Interviewer: The target is a rhodanese domain-containing protein from Alphaproteobacteria.

Target sequence: MSETGLVDLSPAEAKSWLDQGTAILIDVREPYEYGVERIPGALLFPLATFDPAALPCGGNQKIVLQCGTSKRSGIAAQRMIDAGCPVVYHIKGGLAAWKEAGLPLLGINPTTGAIEAKIP

Starting minibinder sequence: QKSPEQLKKLNEEVFEENARILRRIIEINGGKKILRKLKKIFYIFAEAFSIDKEIEAKILKKYLQ

Modelled complex:
Amino acid sequence: MSETGLVDLSPAEAKSWLDQGTAILIDVREPYEYGVERIPGALLFPLATFDPAALPCGGNQKIVLQCGTSKRSGIAAQRMIDAGCPVVYHIKGGLAAWKEAGLPLLGINPTTGAIEAKIP
Amino acid sequence: QKSPEQLKKLNEEVFEENARILRRIIEINGGKKILRKLKKIFYIFAEAFSIDKEIEAKILKKYLQ
């Protein structure tokens, strides 16, 4: 089946792509959300300022969008499709599903305020 | 609760992490066209995180030269 439009990835699939360097992961949440807790390697690009022209669609890496659940990433994906990107991906269930899958995060140490790696 | 100084430091750390990610994307995809596109994102982040111009310039030189 040729894939067009928005394609769901499981958290495990997305992690595999990130580990292999075959995906650009774009976090479309707000800066404060990203600062508190995020997927390692995710690039912040908030929905309000999301511009598909700034991303290399059709390059060496696939574009994977992510938000807290899937709603905002679906909106950003439509902007990518409208701009001519034939296929774009997002993490099914967003950061919530990522955490349920027990995958690594970057978070804030509540005592020091420092950024630290965590496994949920 | 975080003070304004603690929030500023956190924002700078997050901004630098984003710059590091942009550098990796440039390395994988190559080309000056990609660099120019990703620099736009860098400056959008600098505004979003209220990064001092001096720190912005230092991080730009370090990651997006």
């Amino acid at each position: 089946m040729s894939e067009t439009g928005l394609v769901d990835l499981s958290p495990a699939e997305a992690k595999s792509w990130l580990d292999q360097g075959t995906a650009i992961l774009i976090d479309v949440r707000e800066p404060y959300e990203y600062g508190v807790e995020r997927i390692p390697g995710a690039l912040l690009f908030p929905l309000a300022t999301f511009d598909p022209a700034a991303l290399p669609c059709g390059g060496n890496q696939k574009i994977v969008l992510q938000c807290g659940t899937s709603k905002r990433s679906g909106i950003a994906a439509q902007r990518m499709i409208d701009a001519g990107c034939p296929v774009v991906y997002h993490i099914k269930g967003g950061l919530a599903a990522w955490k349920e899958a027990g995958l690594p995060l970057l978070g804030i140490n509540p005592t020091t305020g420092a950024i630290e790696a965590k496994i949920p | 609760q975080k003070s304004p100084e603690q929030l500023k430091k956190l924002n700078e750390e997050v901004f630098e992490e984003n710059a590091r990610i942009l550098r990796r994307i440039i390395e994988i995809n190559g080309g000056k066209k990609i660099l120019r596109k990703l620099k736009k994102i860098f400056y959008i982040f600098a505004e979003a995180f209220s990064i001092d111009k001096e720190i912005e310039a230092k991080i730009l030189k370090k990651y997006l030269q």

Designer: Every structure and binding outcome here is computed, and none is measured in an assay.

Interviewer: Assume K37T is introduced into the binder. Is binding predicted to drop?

Designer: No, it's predicted to stay level. In the binder's second helix, lysine rests against target A54, and the shorter threonine does too, so this contact seems to need neither length nor charge. Binder V14 also gains contact with target R38. The starting design remains the parent, the best so far and the basis for comparison.

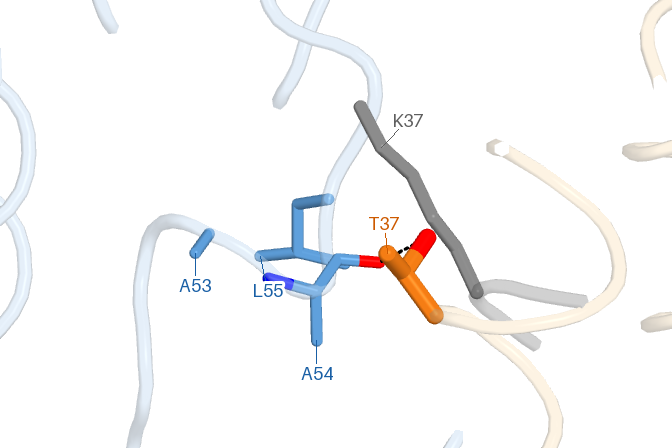
K37T is shown with the old side chain in gray, the new one in orange, and target A53, A54 and L55 in blue. Dashes in these pictures mark polar contacts in a single prediction; a bond that most other predictions lack is treated as absent in the text.

Interviewer: Does L38M raise, lower or preserve binding?

Designer: It raises predicted binding. Leucine, on the second helix, only grazes target A54, whereas methionine lies against target P56. Its longer, flexible side chain probably reaches the nonpolar proline ring more easily. Elsewhere, binder K2 meets target G113, binder V14 meets target R38, and binder N29 hydrogen-bonds to the backbone of target Q61, so the benefit may be spread out. This variant becomes the parent.

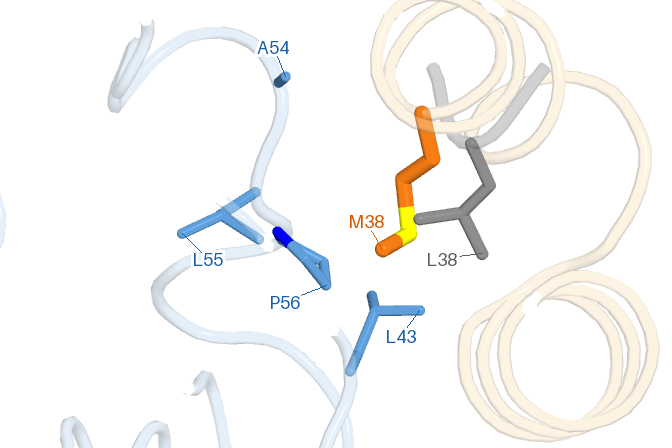
L38M is shown with target L43, A54, L55 and P56.

Interviewer: True or false: E13K would boost affinity.

Designer: False; predicted affinity stays level. Glutamate in the first helix leans on target I115, which lysine hardly reaches, and binder K2 loses contact with target G113. Neither these losses nor the charge reversal appears to matter much. The parent keeps E13.

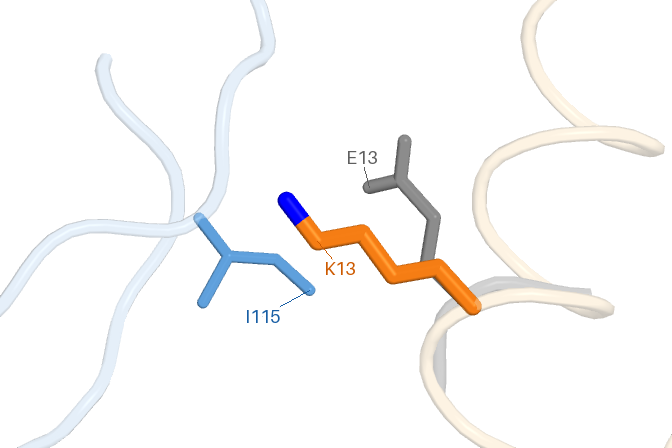
E13K is shown with target I115.

Interviewer: Does V14Y make this a better binder?

Designer: No, it's predicted to be much the same. Valine in the first helix touches target Y34 and R38. Tyrosine keeps R38 but trades Y34 for target G35 and I115, adding a hydrogen bond to the G35 backbone. The gains may simply offset the loss, and V14 stays.

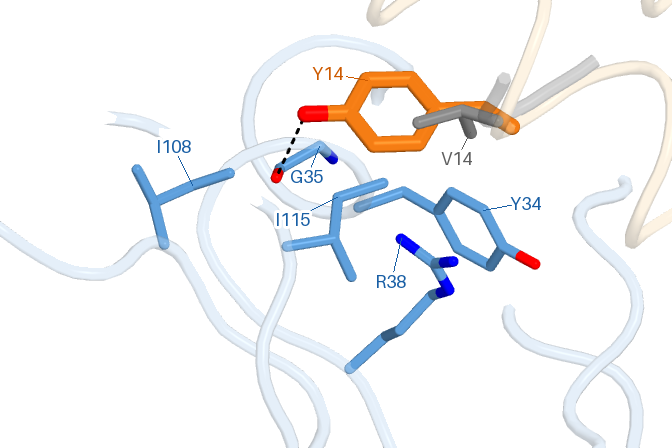
V14Y is shown with target Y34, G35, R38, I108 and I115.

Interviewer: Is the K2L variant an upgrade or a downgrade?

Designer: A predicted upgrade. Both side chains, in the loop at the binder's start, sit against target G113. With leucine, binder Q6 gains a hydrogen bond to the backbone of target T111, while binder V14 and K37 pick up target G35 and A53, respectively. An uncharged, nonpolar residue may settle this end more comfortably against the target's surface. L2 joins M38 in the parent.

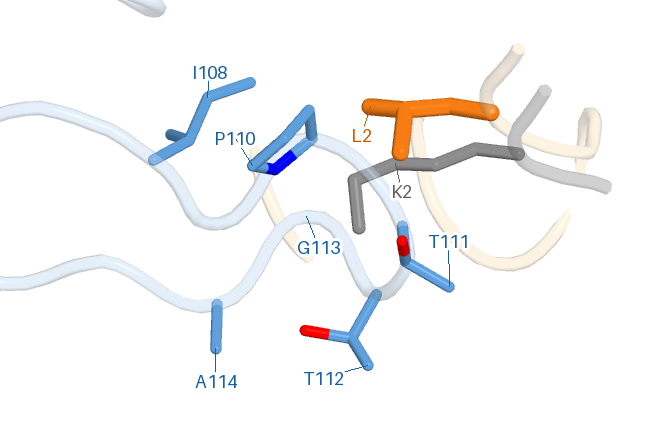
K2L is shown with target I108 and the stretch from P110 to A114.

Interviewer: Suppose the binder takes F45L. Is binding predicted to drop?

Designer: No, it's predicted to rise. Phenylalanine in the second helix contacts target L43 and L44, while leucine contacts only L44. Binder V14, I25 and K37 also lose target G35, L43 and A53, respectively, so the contacts don't explain the gain. Perhaps a smaller hydrophobic side chain fits with less strain. L45 is carried forward.

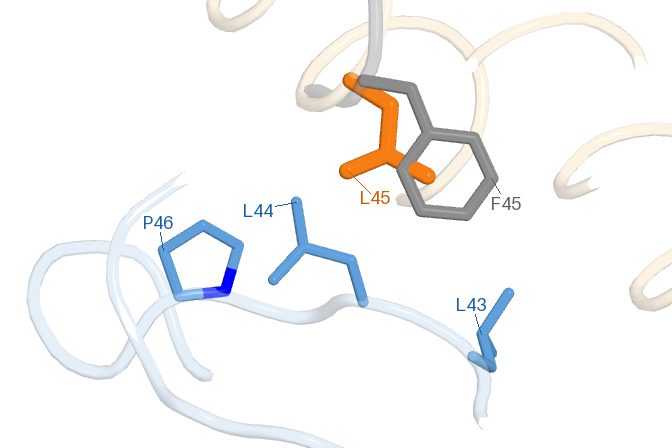
Binder F45L is shown with target L43, L44 and P46.

Interviewer: Tell me whether K37L raises, lowers or preserves binding.

Designer: It preserves predicted binding. In this parent, lysine only brushes target A53 and A54, and leucine sits more firmly on A54. Binder V14 gains target R38 and binder F49 gains target Y34, but binder N29 and M38 both lose target P56, and N29 loses its bond to the backbone of target Q61. It looks like an even trade, and K37 stays.

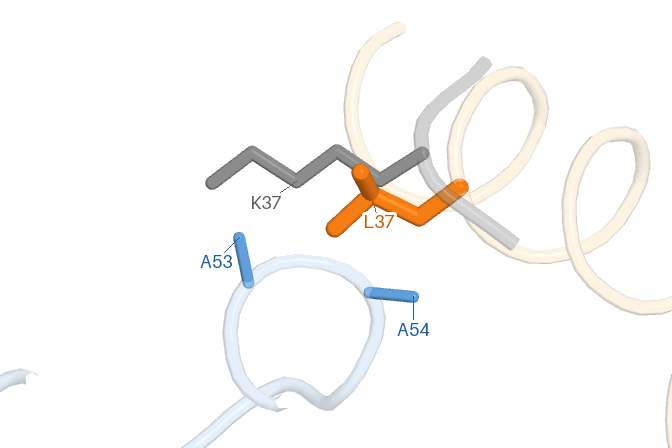
K37L is shown with target A53 and A54.

Interviewer: True or false: I41K would increase affinity.

Designer: False; predicted affinity falls sharply. Isoleucine in the second helix nestles among target L43, F45 and A54. Lysine keeps only F45 of those, though it hydrogen-bonds to the backbone of target L44. Losses elsewhere include the salt bridge between binder K40 and target D51. Placing a charge on this nonpolar patch probably costs far more than a hydrogen bond repays. The parent keeps I41.

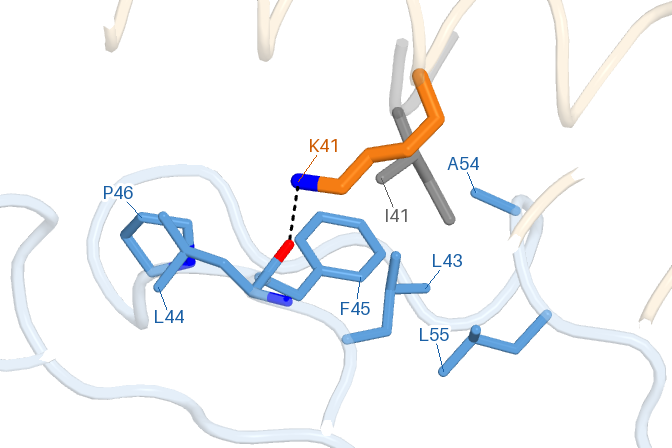
I41K is shown with target L43, L44, F45, P46, A54 and L55.

Interviewer: Does L45P make a better binder?

Designer: No, a far worse one, as modelled. Leucine's contact with target L44 goes, and proline finds no stable replacement. The binder's start rearranges too: L2 moves from target G113 to I108, and binder Q6 loses its bond to target T111. Proline lacks the backbone hydrogen that helical bonding needs, so it may distort the second helix as well. L45 stays.

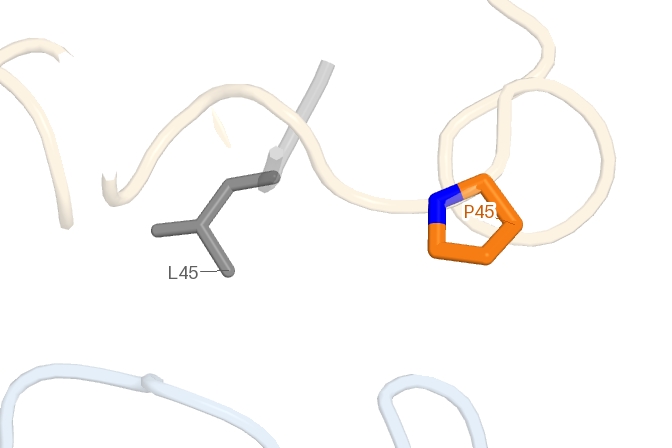
L45P is shown with the old binder laid onto the new pose and no target residue near enough to draw.

Interviewer: For binding, is K39R an upgrade or a downgrade?

Designer: Neither; it's predicted to be a sideways move. This second-helix position makes no lasting contact with the target as lysine or arginine, and the positive charge is conserved, which likely explains the indifference. The parent is unchanged.

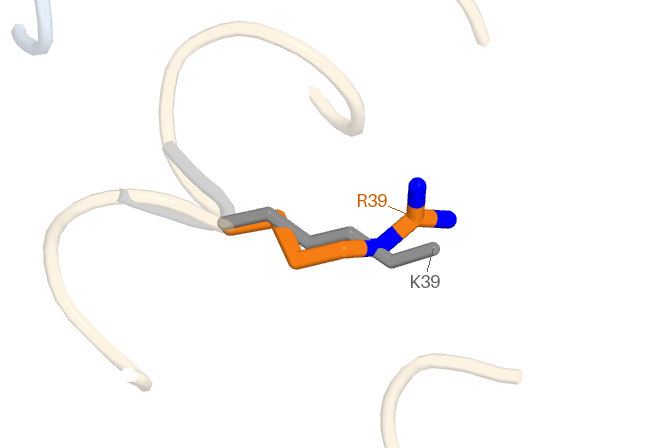
K39R is shown with no target residue near enough to draw.

Interviewer: Assume N29E is introduced. Is binding expected to fall?

Designer: No, it's expected to hold steady. Asparagine in the first helix touches target P56 and hydrogen-bonds to the backbones of target N60 and Q61, and to the Q61 side chain. Glutamate retains these contacts and adds packing against target G59 and N60, while the backbone of binder I25 bonds to target Q61. The cost of drawing a charge partly out of water may cancel the additions. N29 stays.

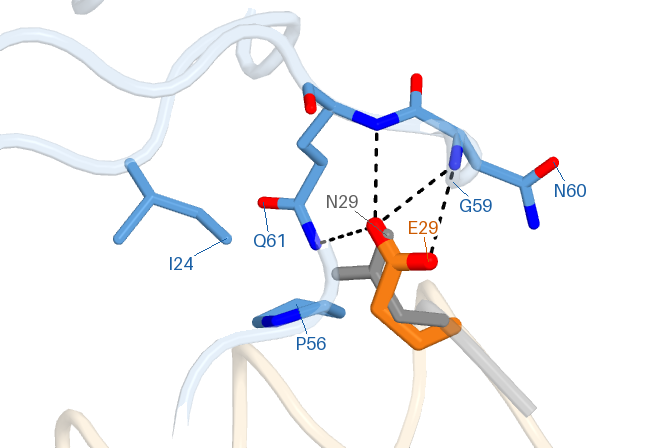
N29E is shown with target I24, P56, G59, N60 and Q61.

Interviewer: Does the N18I mutation raise, lower or preserve binding?

Designer: It preserves computed binding. Asparagine in the first helix touches target Y34 and L43 and hydrogen-bonds to Y34 and the backbone of target L44. Isoleucine keeps only the packing against Y34. Contacts around target P56 and Q61 thin out, while others appear at target G35, R38 and A54. Nonpolar packing may compensate for the lost bonds, since polar groups must give up water to form them. The parent keeps N18.

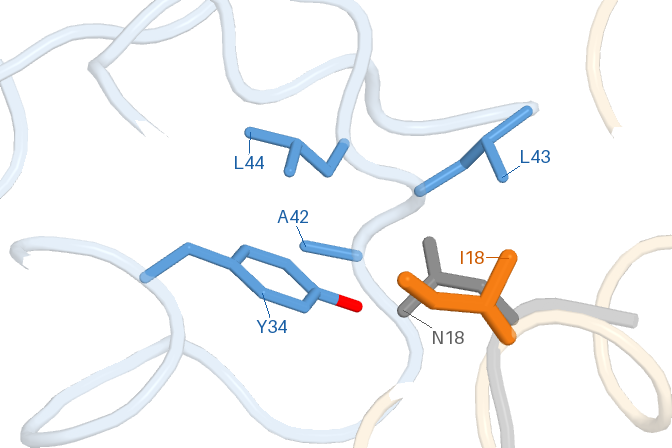
N18I is shown with target Y34, A42, L43 and L44.

Interviewer: True or false: A48M would boost affinity.

Designer: False; modelled affinity is about the same. Alanine in the second helix scarcely reaches target P31, whereas methionine spreads over target P31, P46 and T49. However, binder I44 loses target F45. That loss, or the cost of restraining a flexible side chain, may absorb the benefit. A48 stays.

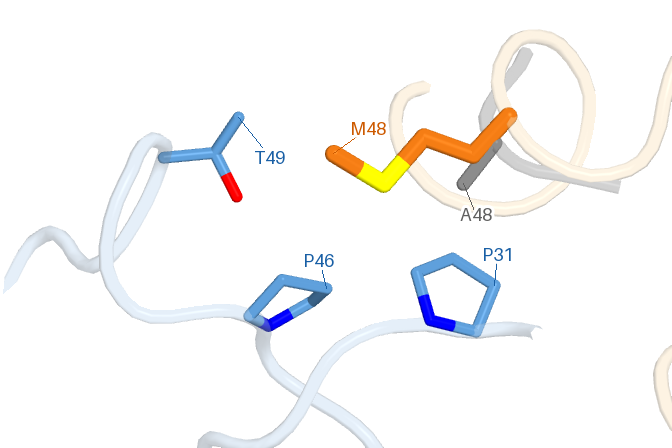
A48M is shown with target P31, P46 and T49.

Interviewer: Does K40Y improve the binder?

Designer: No, predicted binding is essentially unchanged. Lysine in the second helix forms a salt bridge with target D51. Tyrosine substitutes a hydrogen bond and lies against both D51 and target A54. Elsewhere, contacts form with target R38 and A54, while binder M38 leaves target P56 and binder N29 loses its bond to the target's Q61 backbone. Either way of engaging the aspartate seems acceptable, and K40 stays.

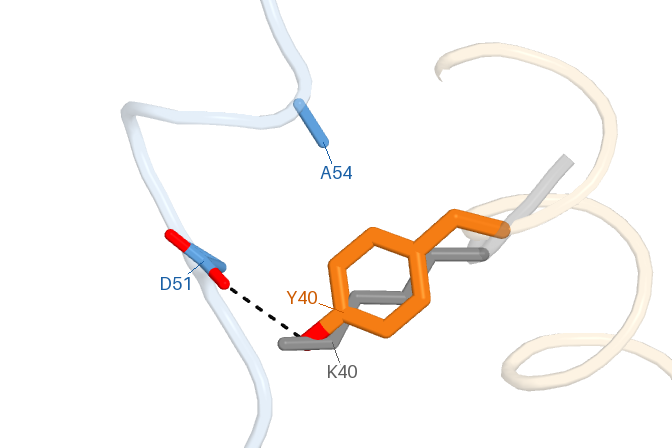
K40Y is shown with target D51 and A54.

Interviewer: Is the L22D variant an upgrade or a downgrade?

Designer: A large predicted downgrade. Leucine in the first helix presses against target L43, which aspartate only skims. The binder shifts on the target, and its L2 and M38 lose target G113 and P56, respectively. A short, charged side chain is probably a poor partner for this hydrophobic surface. The parent keeps L22.

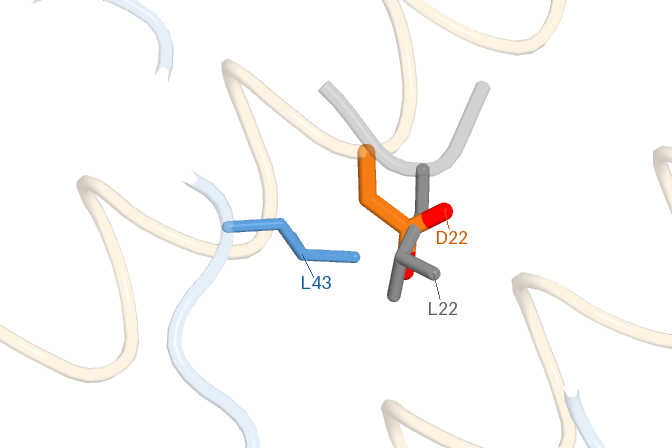
L22D is shown with target L43.

Interviewer: Suppose L45Y is introduced. Is binding predicted to drop?

Designer: Yes, it's predicted to drop steeply. Tyrosine touches target L44 just as leucine does, so the contacts don't account for it. Since phenylalanine also trails leucine, an aromatic ring may fit awkwardly here, and tyrosine's hydroxyl could add a penalty if it is shielded from water without a partner. L45 stays.

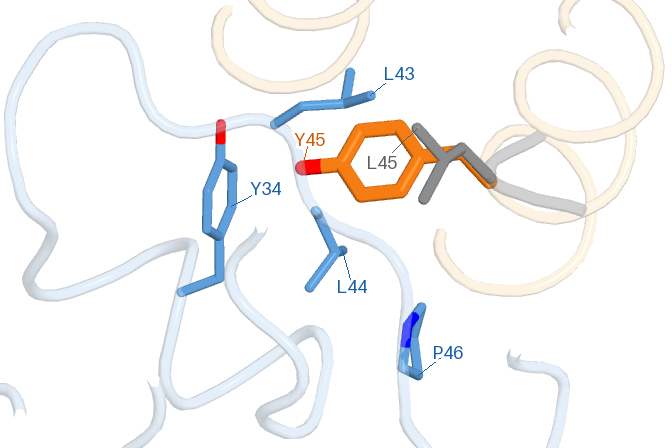
L45Y is shown with target Y34, L43, L44 and P46.

Interviewer: Which design ranks best overall?

Designer: The variant carrying K2L, L38M and F45L. It is predicted to bind far better than the start, and its interface is modelled with confidence.

Its sequence: QLSPEQLKKLNEEVFEENARILRRIIEINGGKKILRKMKKIFYILAEAFSIDKEIEAKILKKYLQ

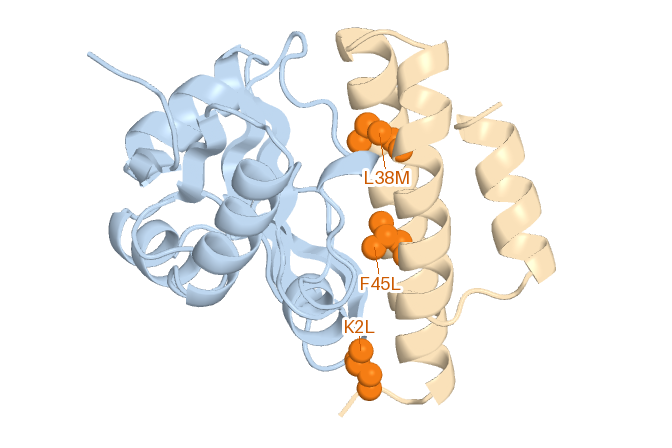
The whole final complex is shown with the target in pale blue, the binder in pale orange, and the side chains changed by K2L, L38M and F45L as orange spheres.

Interviewer: What does this target want from a binder?

Designer: The predictions favor hydrophobic cover for the target's L43, L44 and F45 loop, supplied by binder L22, I41 and L45, with I21, I44 and F49 alongside. At binder position 45, leucine does best of the residues compared. Farther out, they favor methionine at binder position 38, reaching target P56, and leucine at position 2, beside target G113. Some variants lose the methionine's contact and stay level, so it may not be the whole reason for that gain.

The polar contacts look more negotiable. Binder N18 bonds to target Y34 and L44, binder N29 to target N60 and Q61, and binder K40 pairs with target D51, yet isoleucine, glutamate and tyrosine, respectively, serve about as well. Larger side chains at binder positions 14 and 48 reach more of the target without improving predicted binding.

Above all, the predictions favor keeping charge out of binder positions 22 and 41, and proline and aromatic rings, particularly tyrosine, out of position 45.